# A nanobody against a Paenibacillus STAS/SEC14 domain protein

The target was a STAS/SEC14 domain-containing protein from Paenibacillus, possibly a single domain of it: MSSNTVIEIDKAKKVVHAVLDGFPAPDAAAKTLQNYNNIVGGIDAKEYSLLIDCAKMGVFQPESVPALEKLFKLYMETGFKHVVFVNPTNTVAAMQLRRIARGVQGFTGQFVDSAEKAWEVCAK

The starting binder was a nanobody of 113 residues: QVQLQESGGGLVQAGGSLRLSCAASGNTFSKHAFGWYRQAPGKEREFVAAILKNIFEIYADSVKGRFTISRDNAKNTVYLQMNSLKPEDTAVYYCASNVEDYWGQGTQVTVSS

This is the structural model for those sequences.
């Protein structure tokens, strides 16, 4: 698998940093999820935080809801110390993500308004 | 440290179905993501489907609605159910684990018109 600029790991800060801003083609999505799995399989997730930058995420259609629910469930089941989302700047998209989060059983992610604040939460 | 063995390939008429199996051996099956890839003669290997933790199933657009990936953790086996087969689906199909970059030997699927 080639490197994927959507998901990065910072071993010094113990943060997995991901960007969630759209729905890539299936082969790109599969590579992104496989890269996520490779990264989390190589660490003790309880020692790491997950930072998901949604700042550029646009409004999405109802057909996308099941995939996002599955993705949020995956994030919760992985067992990170902190899971932190940067809110979309688009307020409708932000409301859509919050509604999805409320529907995911066991959701403990935090939503913040900037990447700077997200990194502060991950550092705790 | 996973070993993969595909089976279930063969010759089938267009419109028919086949089910491919990928038996995984070794440790840590439950930690691996698995995928199916295919390669036709003279073409690059292409993505078909992937499954991550029984949560995510991802399909190439060309097979969506016709193929179904699944896994049985009790049998350490990954499946690809292929329905409504077309001549364009003719290829060697490979099972792969992405965690340790292991590939099976491949199984030939030939779809005649």

The site lay on two helical stretches of the target, one from Pro26 to Asn37 and the other from Ala67 to Glu77. Residues are numbered sequentially along each chain, not by an antibody scheme. Every structure and every effect on binding described here was predicted by a model, and none was measured.

Each trial made one mutation in the template, meaning the best design up to that point, and was compared with it. The first template was the starting nanobody, which the model could not place reliably on the target, so its residues had no dependable contacts.

## The CDR2 loop

Trial 1 changed the binder's isoleucine 55 to leucine. The design ranked worse, and its position on the target remained uncertain. The two side chains are equally large and both nonpolar, differing in where they branch. Shape may therefore have mattered, but there were no contacts to show how.

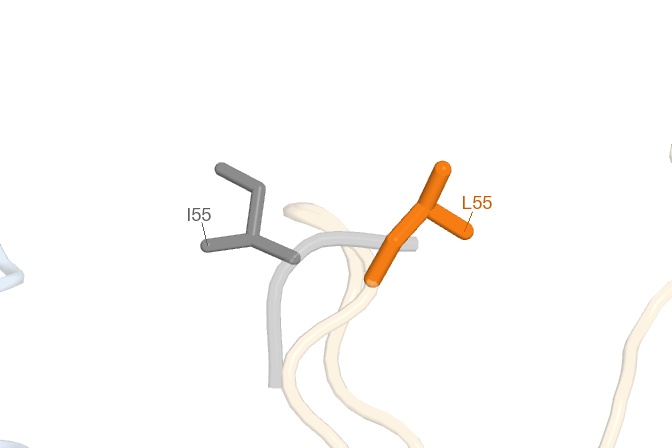
Isoleucine 55 to leucine, with the old binder overlaid on the new pose and no target residue near enough to draw; close-ups show the old side chain in gray, the new one in orange and target residues in blue. Only one of the repeated predictions is pictured each time, with dashes for its possible hydrogen bonds; only those that persist from model to model count as bonds in the text.

In trial 2, phenylalanine 56 to tyrosine added a hydroxyl to an aromatic ring whose partners were still unknown. This was predicted to be harmless, though no help either, and the template stayed as it was. The binder still had no settled placement. Keeping the ring may have been enough to preserve whatever Phe56 offered.

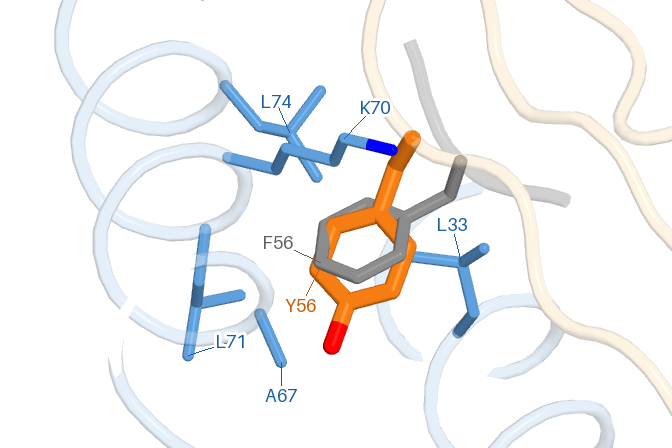
Phenylalanine 56 to tyrosine, beside target Leu33, Ala67, Lys70, Leu71 and Leu74.

Trial 3 took the same phenylalanine 56 to arginine. By the model, this variant was less likely to bind, and it too lacked a reliable pose. Arginine trades a nonpolar ring for a flexible, charged side chain that is costly to bury. Set beside the tyrosine result, this suggested a position suited to a six-membered aromatic ring.

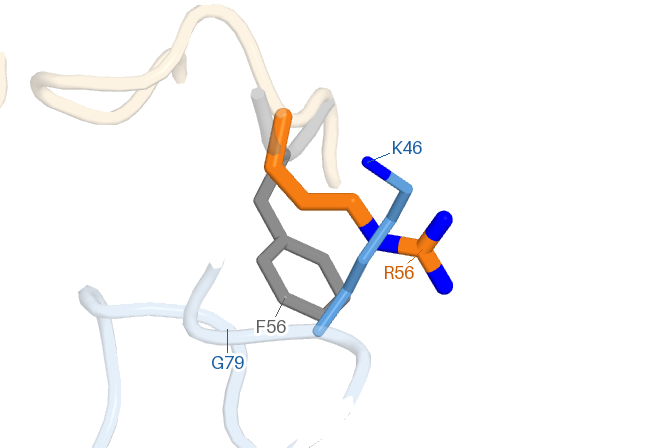
Phenylalanine 56 to arginine, with the old binder overlaid on the new pose and target Lys46 and Gly79 drawn.

Trial 4 mutated isoleucine 58 to lysine, again at a position with no established partner. The mutation was predicted to be harmful, and no clear interface emerged. A positive charge in place of a hydrocarbon side chain may have been unwelcome here, although the prediction was too uncertain to confirm that.

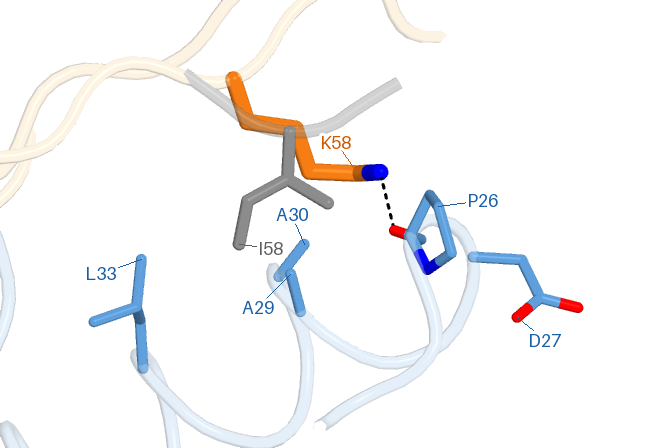
Isoleucine 58 to lysine, near target Pro26, Asp27, Ala29, Ala30 and Leu33.

Alanine 50 to serine, in trial 5, put a hydroxyl on a very small side chain with no known target contact. The result ranked below the template and was still not docked with any certainty. A hydroxyl can be a liability when buried without a hydrogen-bond partner, but no contacts were available to test that explanation.

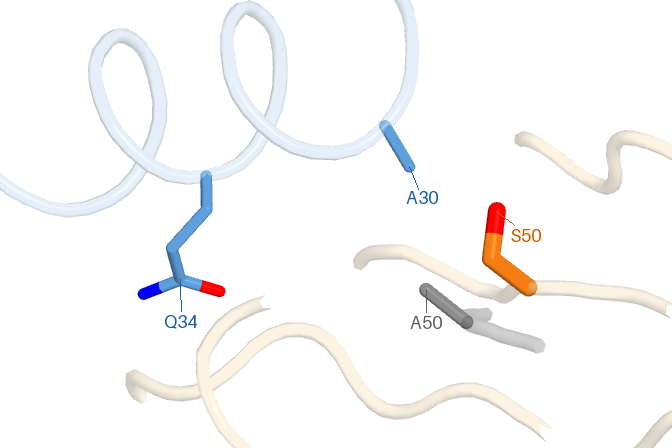
Alanine 50 to serine, with target Ala30 and Gln34.

Trial 6 returned to the unplaced isoleucine 55 and changed it to glutamine. The model judged binding less likely and again could not settle on a pose. Since both a polar amide and the nonpolar leucine had fallen short of isoleucine, polarity alone could not account for the behavior of this position.

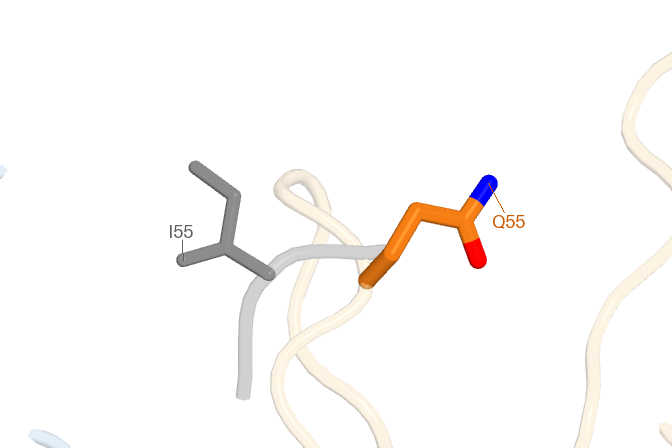
Isoleucine 55 to glutamine, with the old binder overlaid on the new pose and no target residue within drawing range.

## CDR3 and position 58 of CDR2

Trial 7 mutated asparagine 98 to proline in CDR3, where contacts were equally undefined. It ranked worse, leaving the starting nanobody as the template, and the pose stayed unresolved. Proline removes the side-chain amide and also restricts the backbone, and either change could have been responsible.

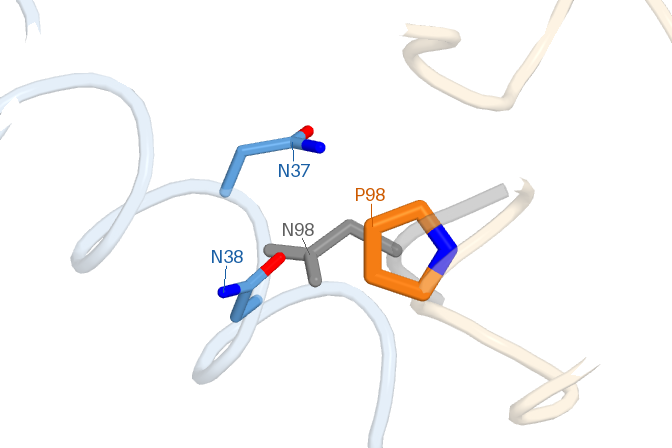
Asparagine 98 to proline, with the old binder overlaid on the new pose, near target Asn37 and Asn38.

In trial 8, isoleucine 58, still without a known partner, became leucine. This mutation was predicted to be helpful, and the design became the new template. The model now placed the binder with confidence, with Leu58 resting against target Ala29 and Ala30. Alanines leave a low, nonpolar patch on a helix. Leucine branches one carbon farther from the backbone than isoleucine, which perhaps let it cover that patch more closely.

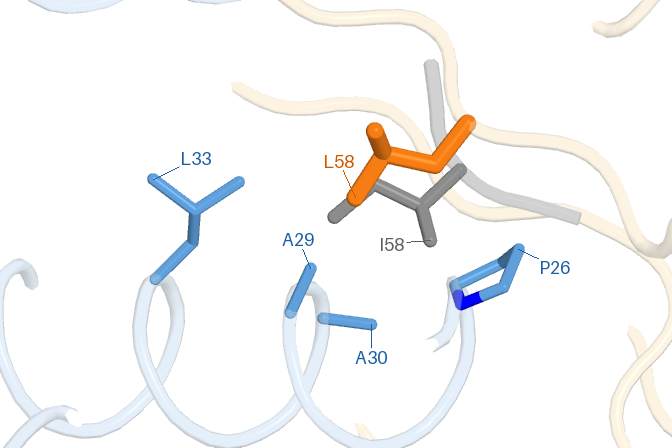
Isoleucine 58 to leucine, beside target Pro26, Ala29, Ala30 and Leu33.

Trial 9 changed valine 99 to phenylalanine. In the Leu58 template, the valine lay against target Ala30 and Gln34. The variant was predicted to be less likely to bind, and the model lost its certainty about the pose. Valine already reached the helix, so there was probably too little room for a bulky ring.

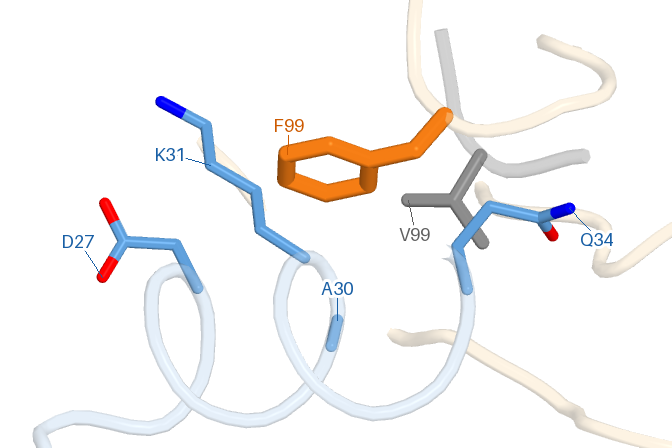
Valine 99 to phenylalanine, among target Asp27, Ala30, Lys31 and Gln34.

Next door, asparagine 98 to serine was the mutation in trial 10, shortening a side chain that touched target Gln34. The prediction was that this did harm, and the binder could no longer be placed reliably. Neither serine nor proline had matched asparagine, which suggested that its reach or its amide suited this polar part of the helix.

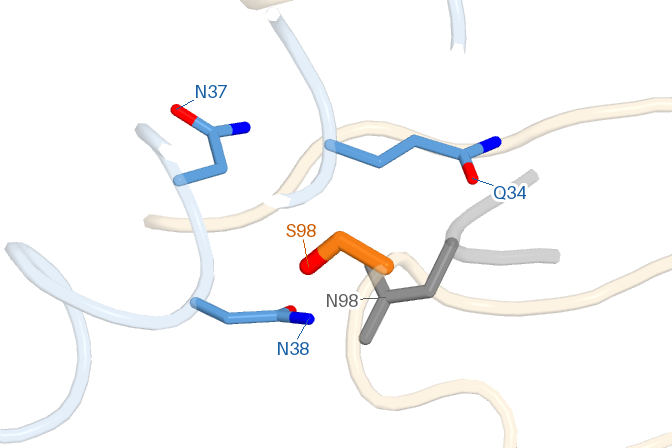
Asparagine 98 to serine, near target Gln34, Asn37 and Asn38.

Trial 11 took leucine 58 to serine, at the contact with target Ala29 and Ala30. The design ranked far worse and had no trustworthy pose. Serine is small and polar, and presumably left the two alanines uncovered. Together with the lysine and isoleucine results, this pointed to a need for both nonpolar bulk and a particular shape at position 58.

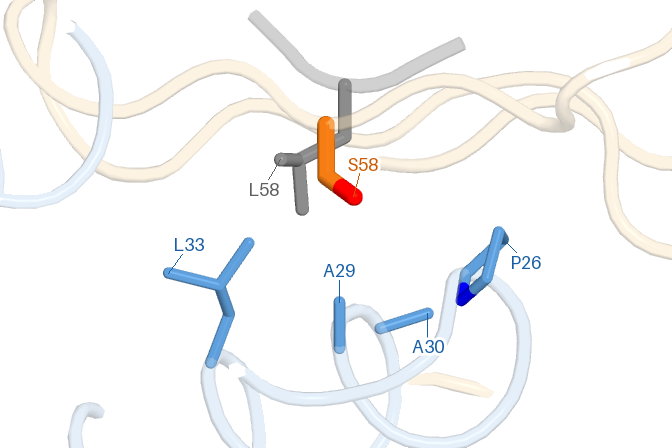
Leucine 58 to serine, facing target Pro26, Ala29, Ala30 and Leu33.

Trial 12 mutated glutamate 100 to serine. The glutamate formed a salt bridge with target Lys31. Its replacement left the ranking about where it was, and the template kept Glu100. Ser100 made no consistent contact with the target, so the bridge had apparently been worth little. That is plausible for a surface charge pair, whose attraction is largely offset by the water each partner gives up.

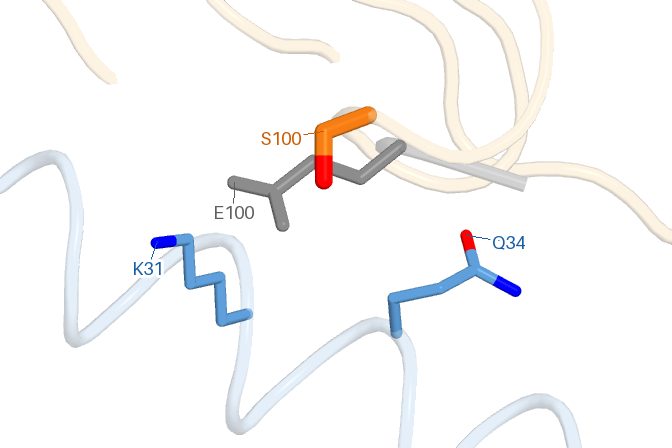
Glutamate 100 to serine, with target Lys31 and Gln34.

Aspartate 101 to isoleucine followed in trial 13, at a residue that had no lasting contact with the target. By the model, binding became less likely, and the pose turned uncertain. Target contacts did not explain this. The aspartate may have supported the shape of CDR3, or a nonpolar side chain may have been ill suited to an exposed position.

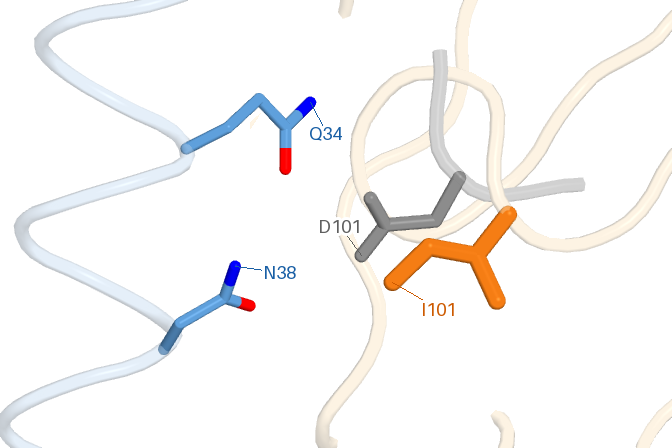
Aspartate 101 to isoleucine, with target Gln34 and Asn38.

## CDR1 and CDR2 across the helices

Trial 14 changed phenylalanine 56 to tryptophan. In the template, the ring sat among target Leu33, Leu71, Leu74 and Lys70, bridging the two helical stretches. The mutation was predicted to be very harmful, and the model no longer found a dependable placement. This mostly hydrophobic pocket seemed to have room for a single ring but not for tryptophan's fused pair. That reading also fitted the earlier tolerance of tyrosine and the poorer result with charged arginine.

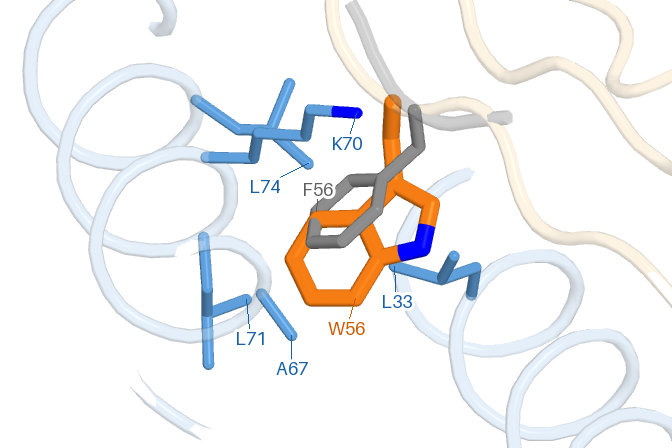
Phenylalanine 56 to tryptophan, among target Leu33, Ala67, Lys70, Leu71 and Leu74.

Trial 15 mutated the binder's alanine 33 to methionine in CDR1, where the alanine only grazed target Asn37. The design ranked far better and took over as the template, carrying Leu58 with it. Met33 lay against target Ala30, Leu33 and Gln34, and its long, flexible side chain probably filled space that alanine had left empty. Contacts also appeared elsewhere: binder Ile55 met target Lys73, and binder Glu57 formed a salt bridge with target Lys70. Part of the gain may thus have come from the whole nanobody seating more closely.

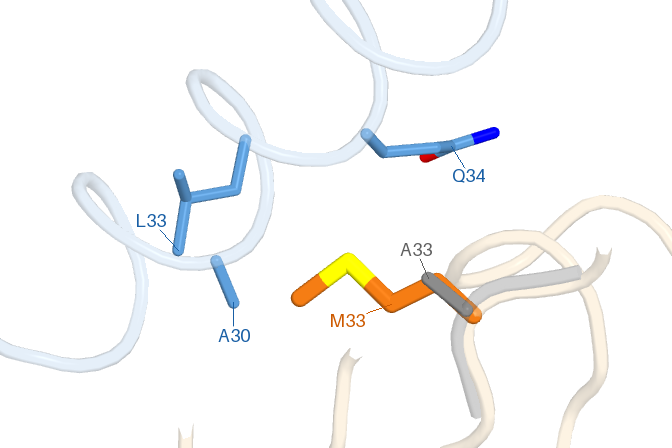
Binder alanine 33 to methionine, beside target Ala30, Leu33 and Gln34.

In trial 16, isoleucine 55 to phenylalanine altered a side chain that by now touched target Lys70, Lys73, Leu74 and Glu77. The model rated this design far more likely to bind, and the mutation was kept. Phe55 touched the same four residues, so the gain probably lay in how well it covered them. Lysine and glutamate have hydrocarbon stems that, together with Leu74, can make a bed for a broad, flat ring. Neither leucine nor glutamine offered such a face, although both had been tried only in the starting nanobody.

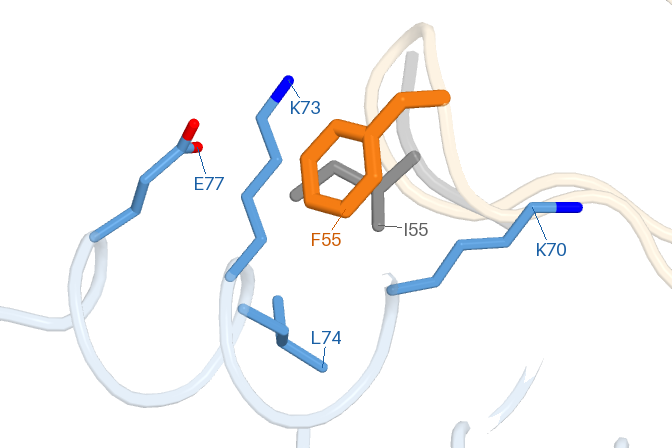
Isoleucine 55 to phenylalanine, beside target Lys70, Lys73, Leu74 and Glu77.

## The interface as a whole

The best design combined isoleucine 58 to leucine, alanine 33 to methionine and isoleucine 55 to phenylalanine. It ranked far better than the starting nanobody, and the model was confident of its interface.

Its sequence was: QVQLQESGGGLVQAGGSLRLSCAASGNTFSKHMFGWYRQAPGKEREFVAAILKNFFELYADSVKGRFTISRDNAKNTVYLQMNSLKPEDTAVYYCASNVEDYWGQGTQVTVSS

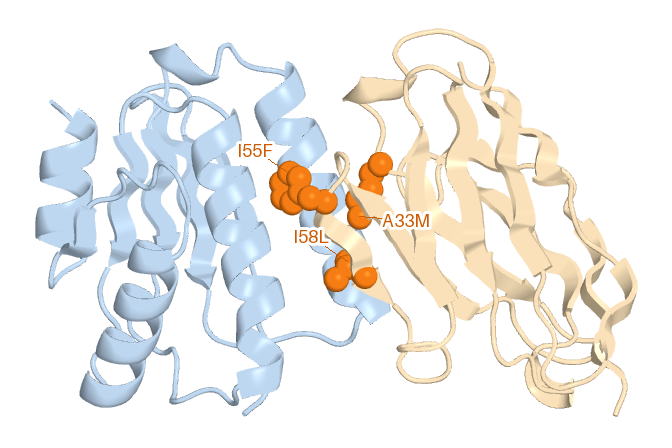
The whole final complex, with the target in pale blue, the binder in pale orange and the side chains that differ from the start as orange spheres.

The predictions favored a binder that covered both helical stretches with closely fitted nonpolar side chains. On the first stretch, that meant leucine at 58 over target Ala29 and Ala30, a long methionine at 33 against target Ala30, Leu33 and Gln34, and a compact valine at 99. On the second, it meant phenylalanine at 55 across the charged side chains around target Leu74. Between them, position 56 called for a single aromatic ring in the leucine-lined pocket. Binder Phe47, Leu52 and Lys53 extended the contact surface, though no trial tested them.

Polar contacts completed the interface. The model preferred asparagine at 98 beside target Gln34, while the salt bridge from Glu100 appeared dispensable. The Glu57 salt bridge and a backbone hydrogen bond from binder Lys31 to target Asn37 were not tested on their own.

The predictions argued against oversized rings at 56 and 99, against leucine or glutamine at 55, against a positive charge at 56 or 58, and against serine at 50 or 58. They also favored leaving Asp101 in place, even without a steady partner on the target. Above all, they favored nonpolar side chains matched in size and shape to the space at each position.